The target was the regulatory protein ArsR from the Bacteroidota/Chlorobiota group.

Target sequence: MTHTRDIFQAIADPTRRQIIGMLAQKSLNVNAIAKEFAITRQAVSLHVQLLNDCGLITIRQQGRERYCEAKLEKLKEVTDWVDQYRKYWDNQFDSLESYLAKIQKK

Starting minibinder: SRLRRNEGEGKRRFLEGIDRVSERLREFNRERRRGRPSDEFLKRIVRELAAELPPRLEYLGEWGRRVIRRVRRRLEVVERQ

Modelled complex:
Amino acid sequence: MTHTRDIFQAIADPTRRQIIGMLAQKSLNVNAIAKEFAITRQAVSLHVQLLNDCGLITIRQQGRERYCEAKLEKLKEVTDWVDQYRKYWDNQFDSLESYLAKIQKK
Amino acid sequence: SRLRRNEGEGKRRFLEGIDRVSERLREFNRERRRGRPSDEFLKRIVRELAAELPPRLEYLGEWGRRVIRRVRRRLEVVERQ
Repeated sequence: MTHTRDIFQAIADPTRRQIIGMLAQKSLNVNAIAKEFAITRQAVSLHVQLLNDCGLITIRQQGRERYCEAKLEKLKEVTDWVDQYRKYWDNQFDSLESYLAKIQKK
Repeated sequence: SRLRRNEGEGKRRFLEGIDRVSERLREFNRERRRGRPSDEFLKRIVRELAAELPPRLEYLGEWGRRVIRRVRRRLEVVERQ
């Protein structure tokens, strides 16, 4: 059960969110990730380990390199949970804003 | 095996914020179904949405950032009225 860490806590850090975004586009090793963020490789390794522990990425050894990949299925669980609110909220905000436009006239 | 109620405090507070915003939007929807809401009602709803908006919506990506911007912009205008 320790491998099911809180995803919301994992994505609370802006750097971890950016790492996930990069990895959703292509597999990268730790060195490549570190170059993008001007932080130490050790700091990236800690971020990557936390993402791996919660299942948001996997780490694969390929020769002497460790490559990180995003696990899109786990990310889909988060987005599916949000989608039940997204459409309703957007519709209501659009409606609210149309009423507010008459208040906001000069 | 699902999300547990005793998972981290950050998740609990985030879900509570989602619920509060949803309730404000339901209140708005109920009022507009009765007829055009008053200007004072609309201003109150915006103020309450701004106060209840979970600050970590950006975790949900661009949609979350957009919601934050929409509410903040409307609060700024409402406060000038």

All structures and outcomes described here were computed, and none was tested experimentally.

The first step was I45->N/R66->V, and the predicted verdict was an impaired binder. Binder I45 had rested against target L96, while binder R66 had formed a salt bridge with target D90. The variant could not be placed reliably on the target. Losing either the nonpolar contact or the charge pair may have been responsible, and the starting design remained the baseline.

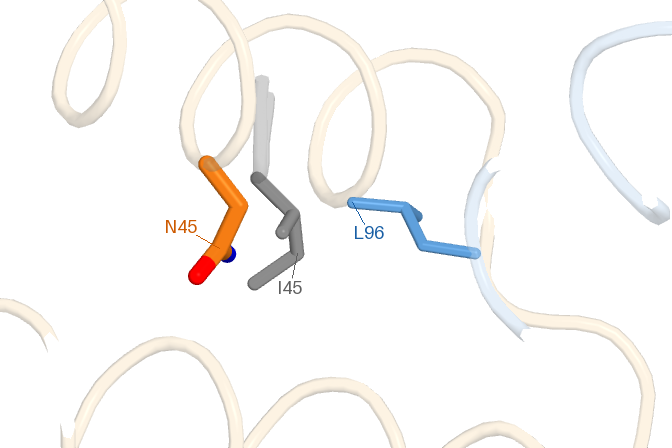
I45->N beside target L96, overlaid on the earlier pose, with the old side chain gray, the new one orange and target residues blue. These views use one predicted model apiece and draw its polar contacts as dashes; the text follows the consensus of the predictions, so the two can differ.

Through R56->E, predicted affinity rose sharply. The arginine had only grazed target A12, whereas the glutamate lay against target I11. Binder R70 gained a salt bridge to target D90, although binder L60 left target V82. A negative charge may better suit the surroundings of target R17, but no direct pairing appeared. This variant became the baseline.

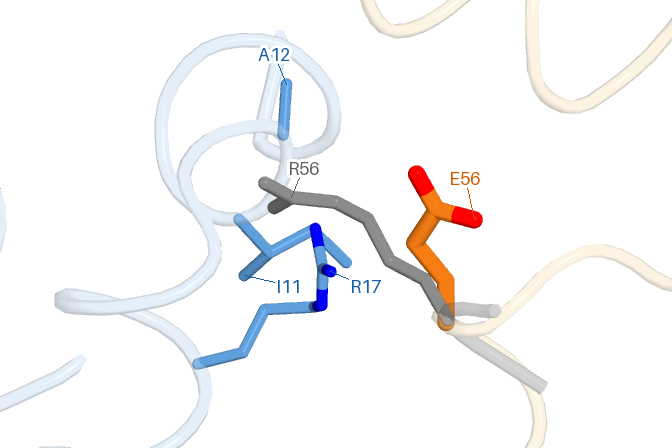
R56->E with target I11, A12 and R17, the old binder overlaid on the new pose.

Against the baseline, F14->W/W63->Q was predicted to bind far more weakly. Binder F14 had nestled among target F8, V78 and V82, and binder W63 had covered target V82, R86 and W89 while hydrogen-bonding to D90. No dependable complex emerged. Crowding at position 14 or loss of the broad ring at 63 could explain this, and neither change was kept.

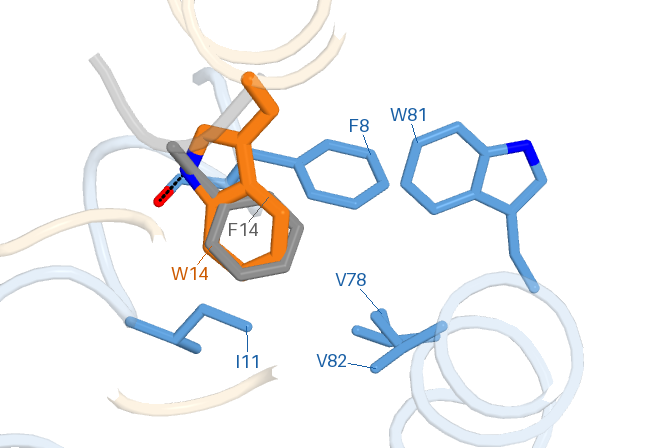
F14->W with target F8, I11, V78, W81 and V82.

Once Y59->R was made, the modelled interaction was undermined. The tyrosine had leaned on target R17, but the arginine merely brushed target A12, and binder K11 and L15 lost target F8 and W81, respectively. An aromatic ring was probably a better neighbour for target R17 than another positive charge. The baseline stood.

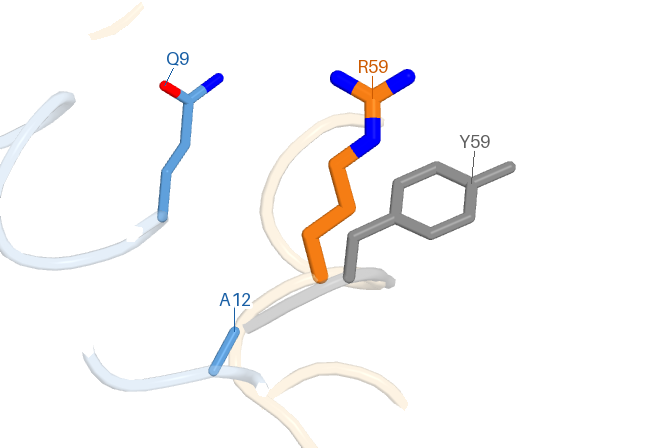
Y59->R with target Q9 and A12, the old binder overlaid on the new pose.

For V21->R/Y59->T, the computed verdict was a severely impaired binder. Binder V21 had touched target W89, and binder Y59 target R17, but the variant found no trustworthy placement. It introduced a charge at a nonpolar contact and removed an aromatic ring, either of which could have been costly. Both changes were dropped.

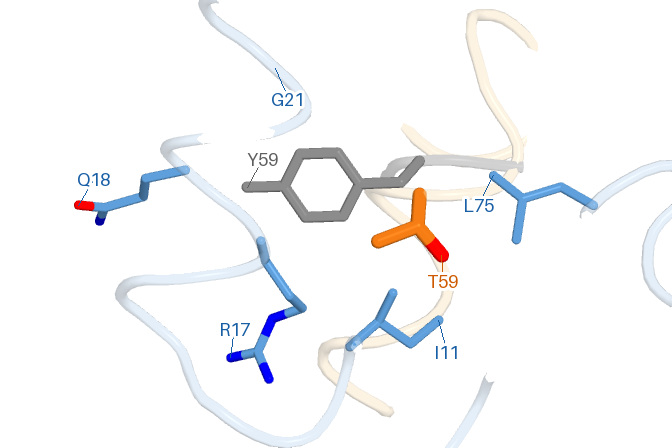
Y59->T with target I11, R17, Q18, G21 and L75, overlaid on the earlier pose.

With the binder modified by E9->T/I45->M, expected affinity held steady. Binder position 9 went from having no consistent partner to skimming target D6. Methionine preserved isoleucine's contact with target L96, suggesting that either nonpolar side chain served at position 45. The baseline was retained.

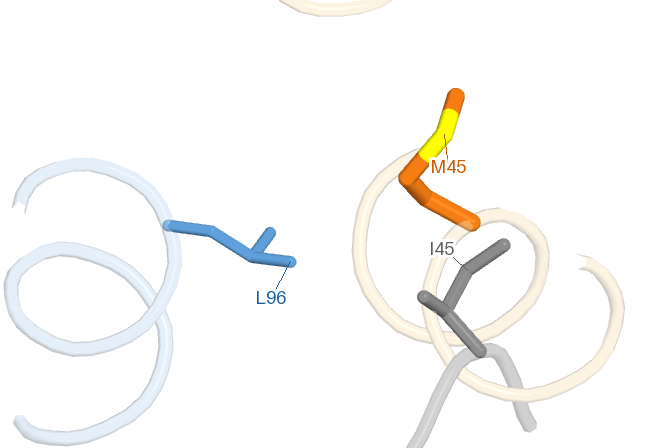
I45->M beside target L96.

Relative to the baseline, P37->L/G61->T gave stronger predicted binding. Leucine met target Y99 as proline had, and threonine reached target T79 where glycine had made no lasting contact. Binder L53 also gained target W89, while binder F28 lost target Y99 and binder R74 lost its salt bridge to target E97. Binder R36 no longer sat near the like-charged target K102. Added packing and reduced repulsion may have outweighed the losses, though neither loop change could be credited alone. Both were carried forward.

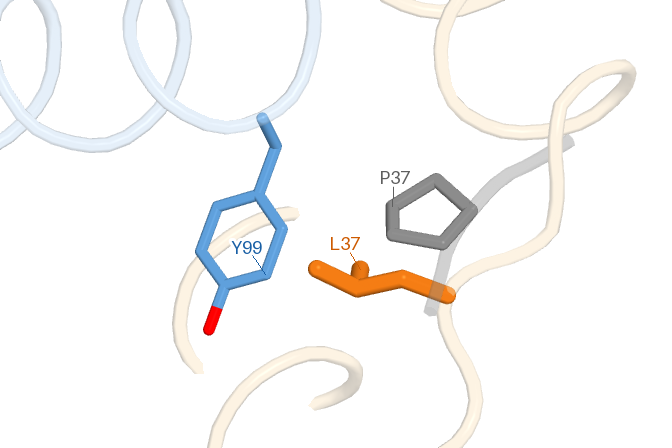
P37->L beside target Y99.

Once L25->Y/E56->R was introduced, the predicted interaction was greatly weakened. Binder L25 had fitted among target W89, Q92 and F93, and binder E56 had by then settled against target F8. The variant had no reliable bound arrangement and was set aside. It restored the arginine already disfavoured at position 56, so any crowding by tyrosine remained uncertain.

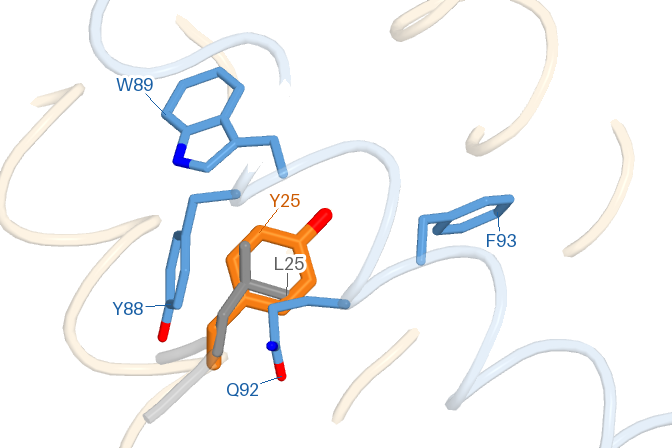
L25->Y with target Y88, W89, Q92 and F93.

The predicted verdict on K11->T/R74->M was an improved binder. Threonine kept the backbone hydrogen bond to target D6 and the contact with F8, adding a side-chain hydrogen bond to D6. Methionine retained arginine's contacts with target E97 and L100 and also reached F93 and L96. Binder V46 replaced I45 against target L96. With the salt bridge at position 74 already gone, a nonpolar chain plausibly suited this largely hydrophobic patch, but the two contributions were not separated. Both changes entered the baseline.

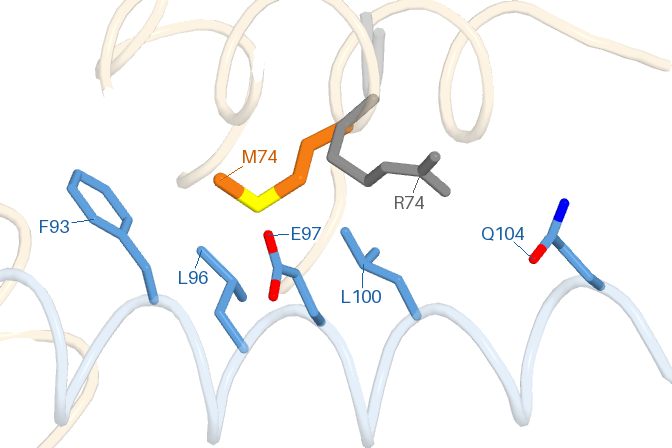
R74->M with target F93, L96, E97, L100 and Q104.

Modification by L15->F left computed affinity about level. Both side chains lay against target W81, so the aromatic ring apparently offered little beyond leucine, which was kept.

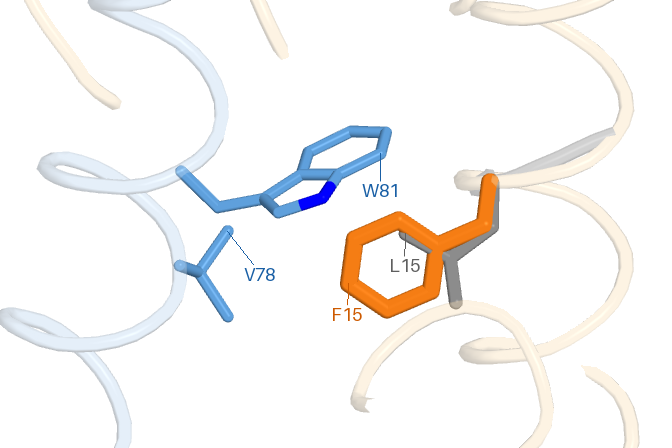
L15->F with target V78 and W81.

Compared with the baseline, T11->Q/N29->D was predicted to be equivalent. Glutamine still touched target F8 but lost threonine's hydrogen bonds to target D6, which also exchanged binder G8 for E9 as a backbone partner. Aspartate stayed against target Q92 and added a hydrogen bond to Y88. Gains and losses may have cancelled, and neither change was adopted.

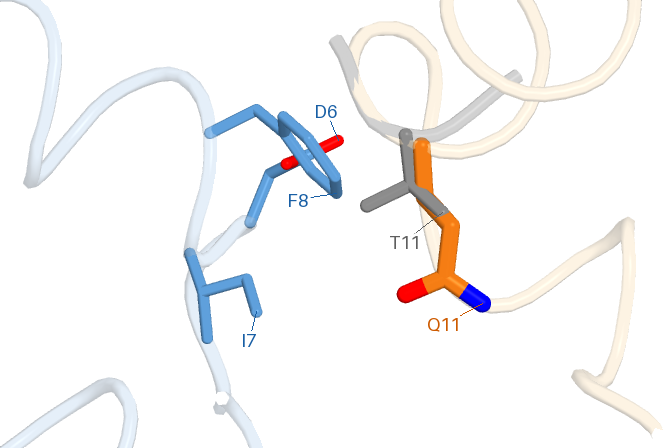
T11->Q with target D6, I7 and F8.

After L60->V/V67->M, the modelled interaction was weakened. Binder L60 had loosely bordered target F8, I11, L75, V78 and T79, whereas valine sat directly against V78 and T79. Binder position 67 kept target W89 and F93. Elsewhere, binder L3 lost target E77 and binder F14 lost target V78. The altered side-chain sizes may have disturbed neighbouring packing, and the baseline stayed.

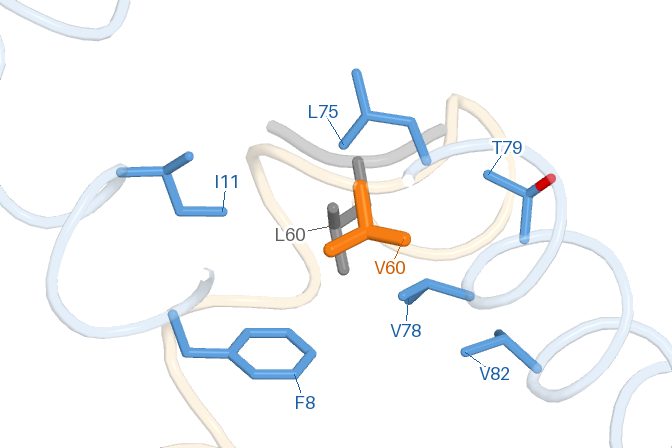
L60->V with target F8, I11, L75, V78, T79 and V82.

For I18->L, the computed verdict was an equivalent binder. Leucine retained target Y85 and W89 but gave up W81, while binder L57 gained target V82. This aromatic surface seemed to accept either isomer, and isoleucine remained.

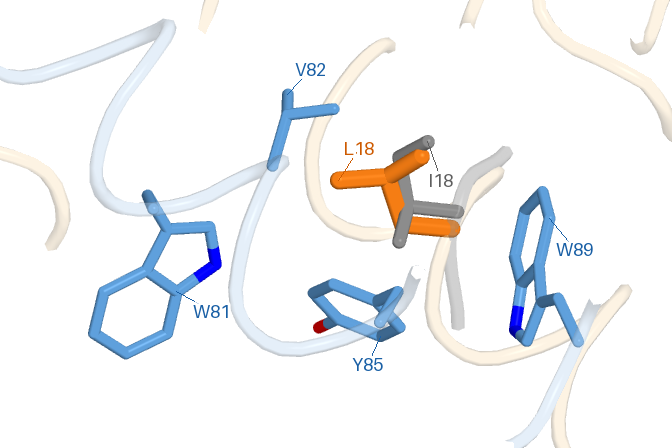
I18->L with target W81, V82, Y85 and W89.

The next step modified the binder through F28->I/R32->M, and predicted affinity held steady. Binder position 28 kept target L96 but released S95, which position 32 took up in place of Y99. Binder D39 and L42 lost target I103, and binder V46 lost target L96. The contacts did not explain why these losses were tolerated. The baseline was unchanged.

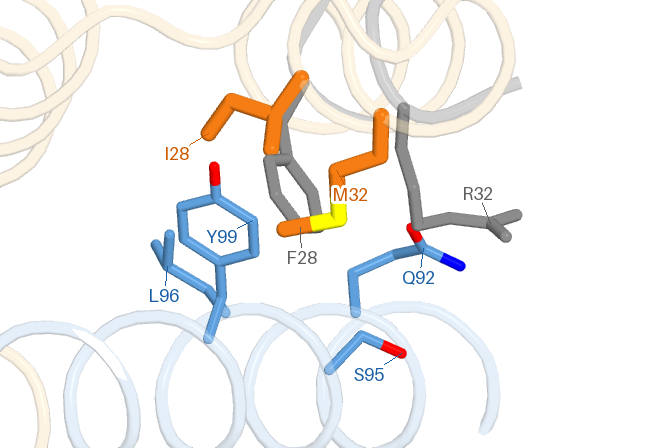
F28->I/R32->M with target Q92, S95, L96 and Y99.

Set against the baseline, T11->Y/L42->M was comparable in expected affinity. Tyrosine lay against target I7 and F8 but forfeited the hydrogen bonds to D6. Methionine added target L96 and L100 to leucine's partners, Y99 and I103, while binder R32 and V46 lost target Y99 and L96, respectively. Contacts seemed merely redistributed, and the pair was not kept.

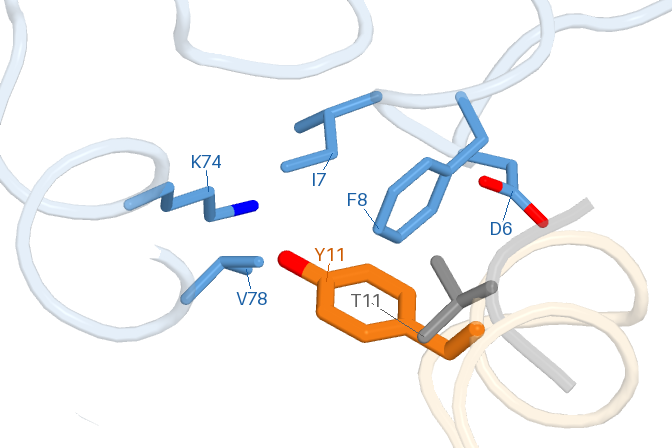
T11->Y with target D6, I7, F8, K74 and V78.

Once F14->V/R32->H was made, the predicted interaction was undermined. Valine touched target F8 and W81 but missed V78 and V82, which phenylalanine had reached. Histidine stayed against target Y99 and added a hydrogen bond to it. Although binder L60 picked up target V78, an underfilled site at position 14 seemed the likelier cause, an inference this paired step could not confirm. The baseline stood.

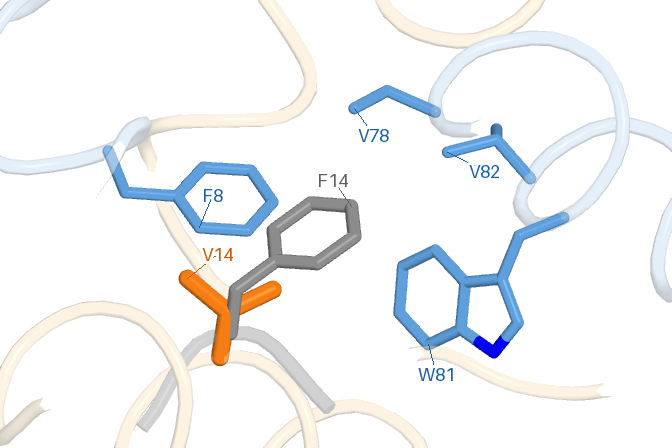
F14->V with target F8, V78, W81 and V82.

The modelled verdict on G10->W/N29->Q was a greatly impaired binder. Glycine's backbone had hydrogen-bonded to target D6, whereas tryptophan only skirted D6 and Q9. Binder G8 also lost its bond to target D6, and binder L3 left target V78 and W81. Glutamine kept target Q92 and gained a hydrogen bond to Y88, and binder R32 gained one to target S95. Bulk at position 10 may have displaced the binder's N-terminal segment, though that change was not tested alone. Neither was retained.

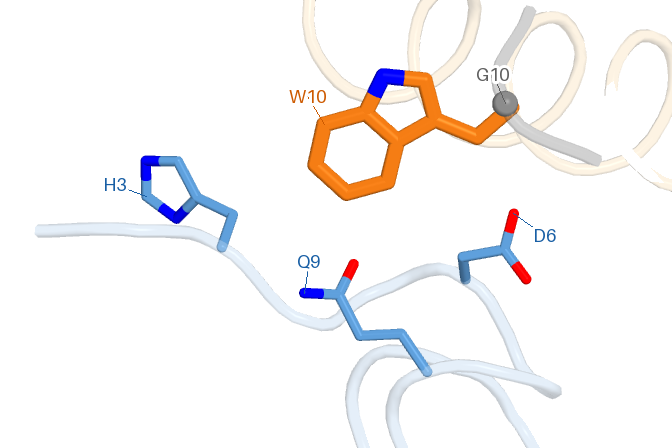
G10->W with target H3, D6 and Q9, the old binder overlaid on the new pose.

The best design overall carried K11->T/P37->L/R56->E/G61->T/R74->M and was predicted to bind far better than the start, with a confidently modelled interface.

Final sequence: SRLRRNEGEGTRRFLEGIDRVSERLREFNRERRRGRLSDEFLKRIVRELAAELPPELEYLTEWGRRVIRRVRRMLEVVERQ

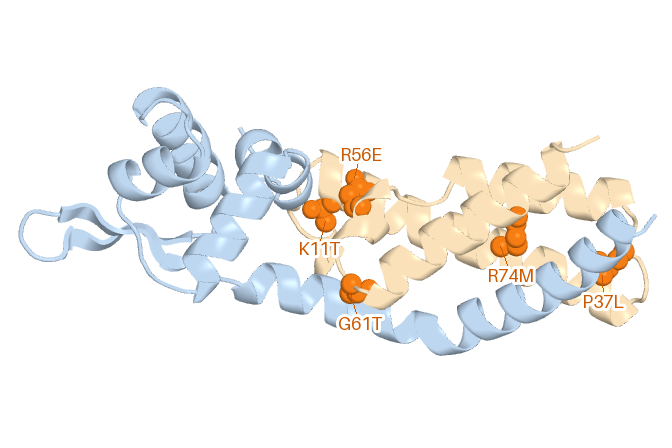
The final complex, with the target pale blue, the binder pale orange and side chains differing from the start as orange spheres.

The predictions favoured a binder that covered the target's hydrophobic helical surfaces. Binder F14 engaged target F8, V78 and V82; binder I18, V21, L25, W63 and V67 surrounded target W89; and binder L37, L42, V46 and M74 followed the target from F93 to I103. Polar contacts complemented this packing, with the backbone of binder G8, G10 and T11 bonding to target D6, and binder R70 pairing with target D90, D94 and E97.

Single changes supported glutamate at binder position 56 and tyrosine at 59, each over arginine. Threonine at 11 and 61, leucine at 37 and methionine at 74 were favoured only within pairs, and position 11 also accepted glutamine or tyrosine alongside other changes. Nonpolar exchanges at 15, 18, 28, 42 and 45 appeared tolerable. On the less direct evidence of paired changes, the predictions argued against bulk at 10, resizing F14, removing the ring at 63, and placing charged or polar side chains at 21 or 45.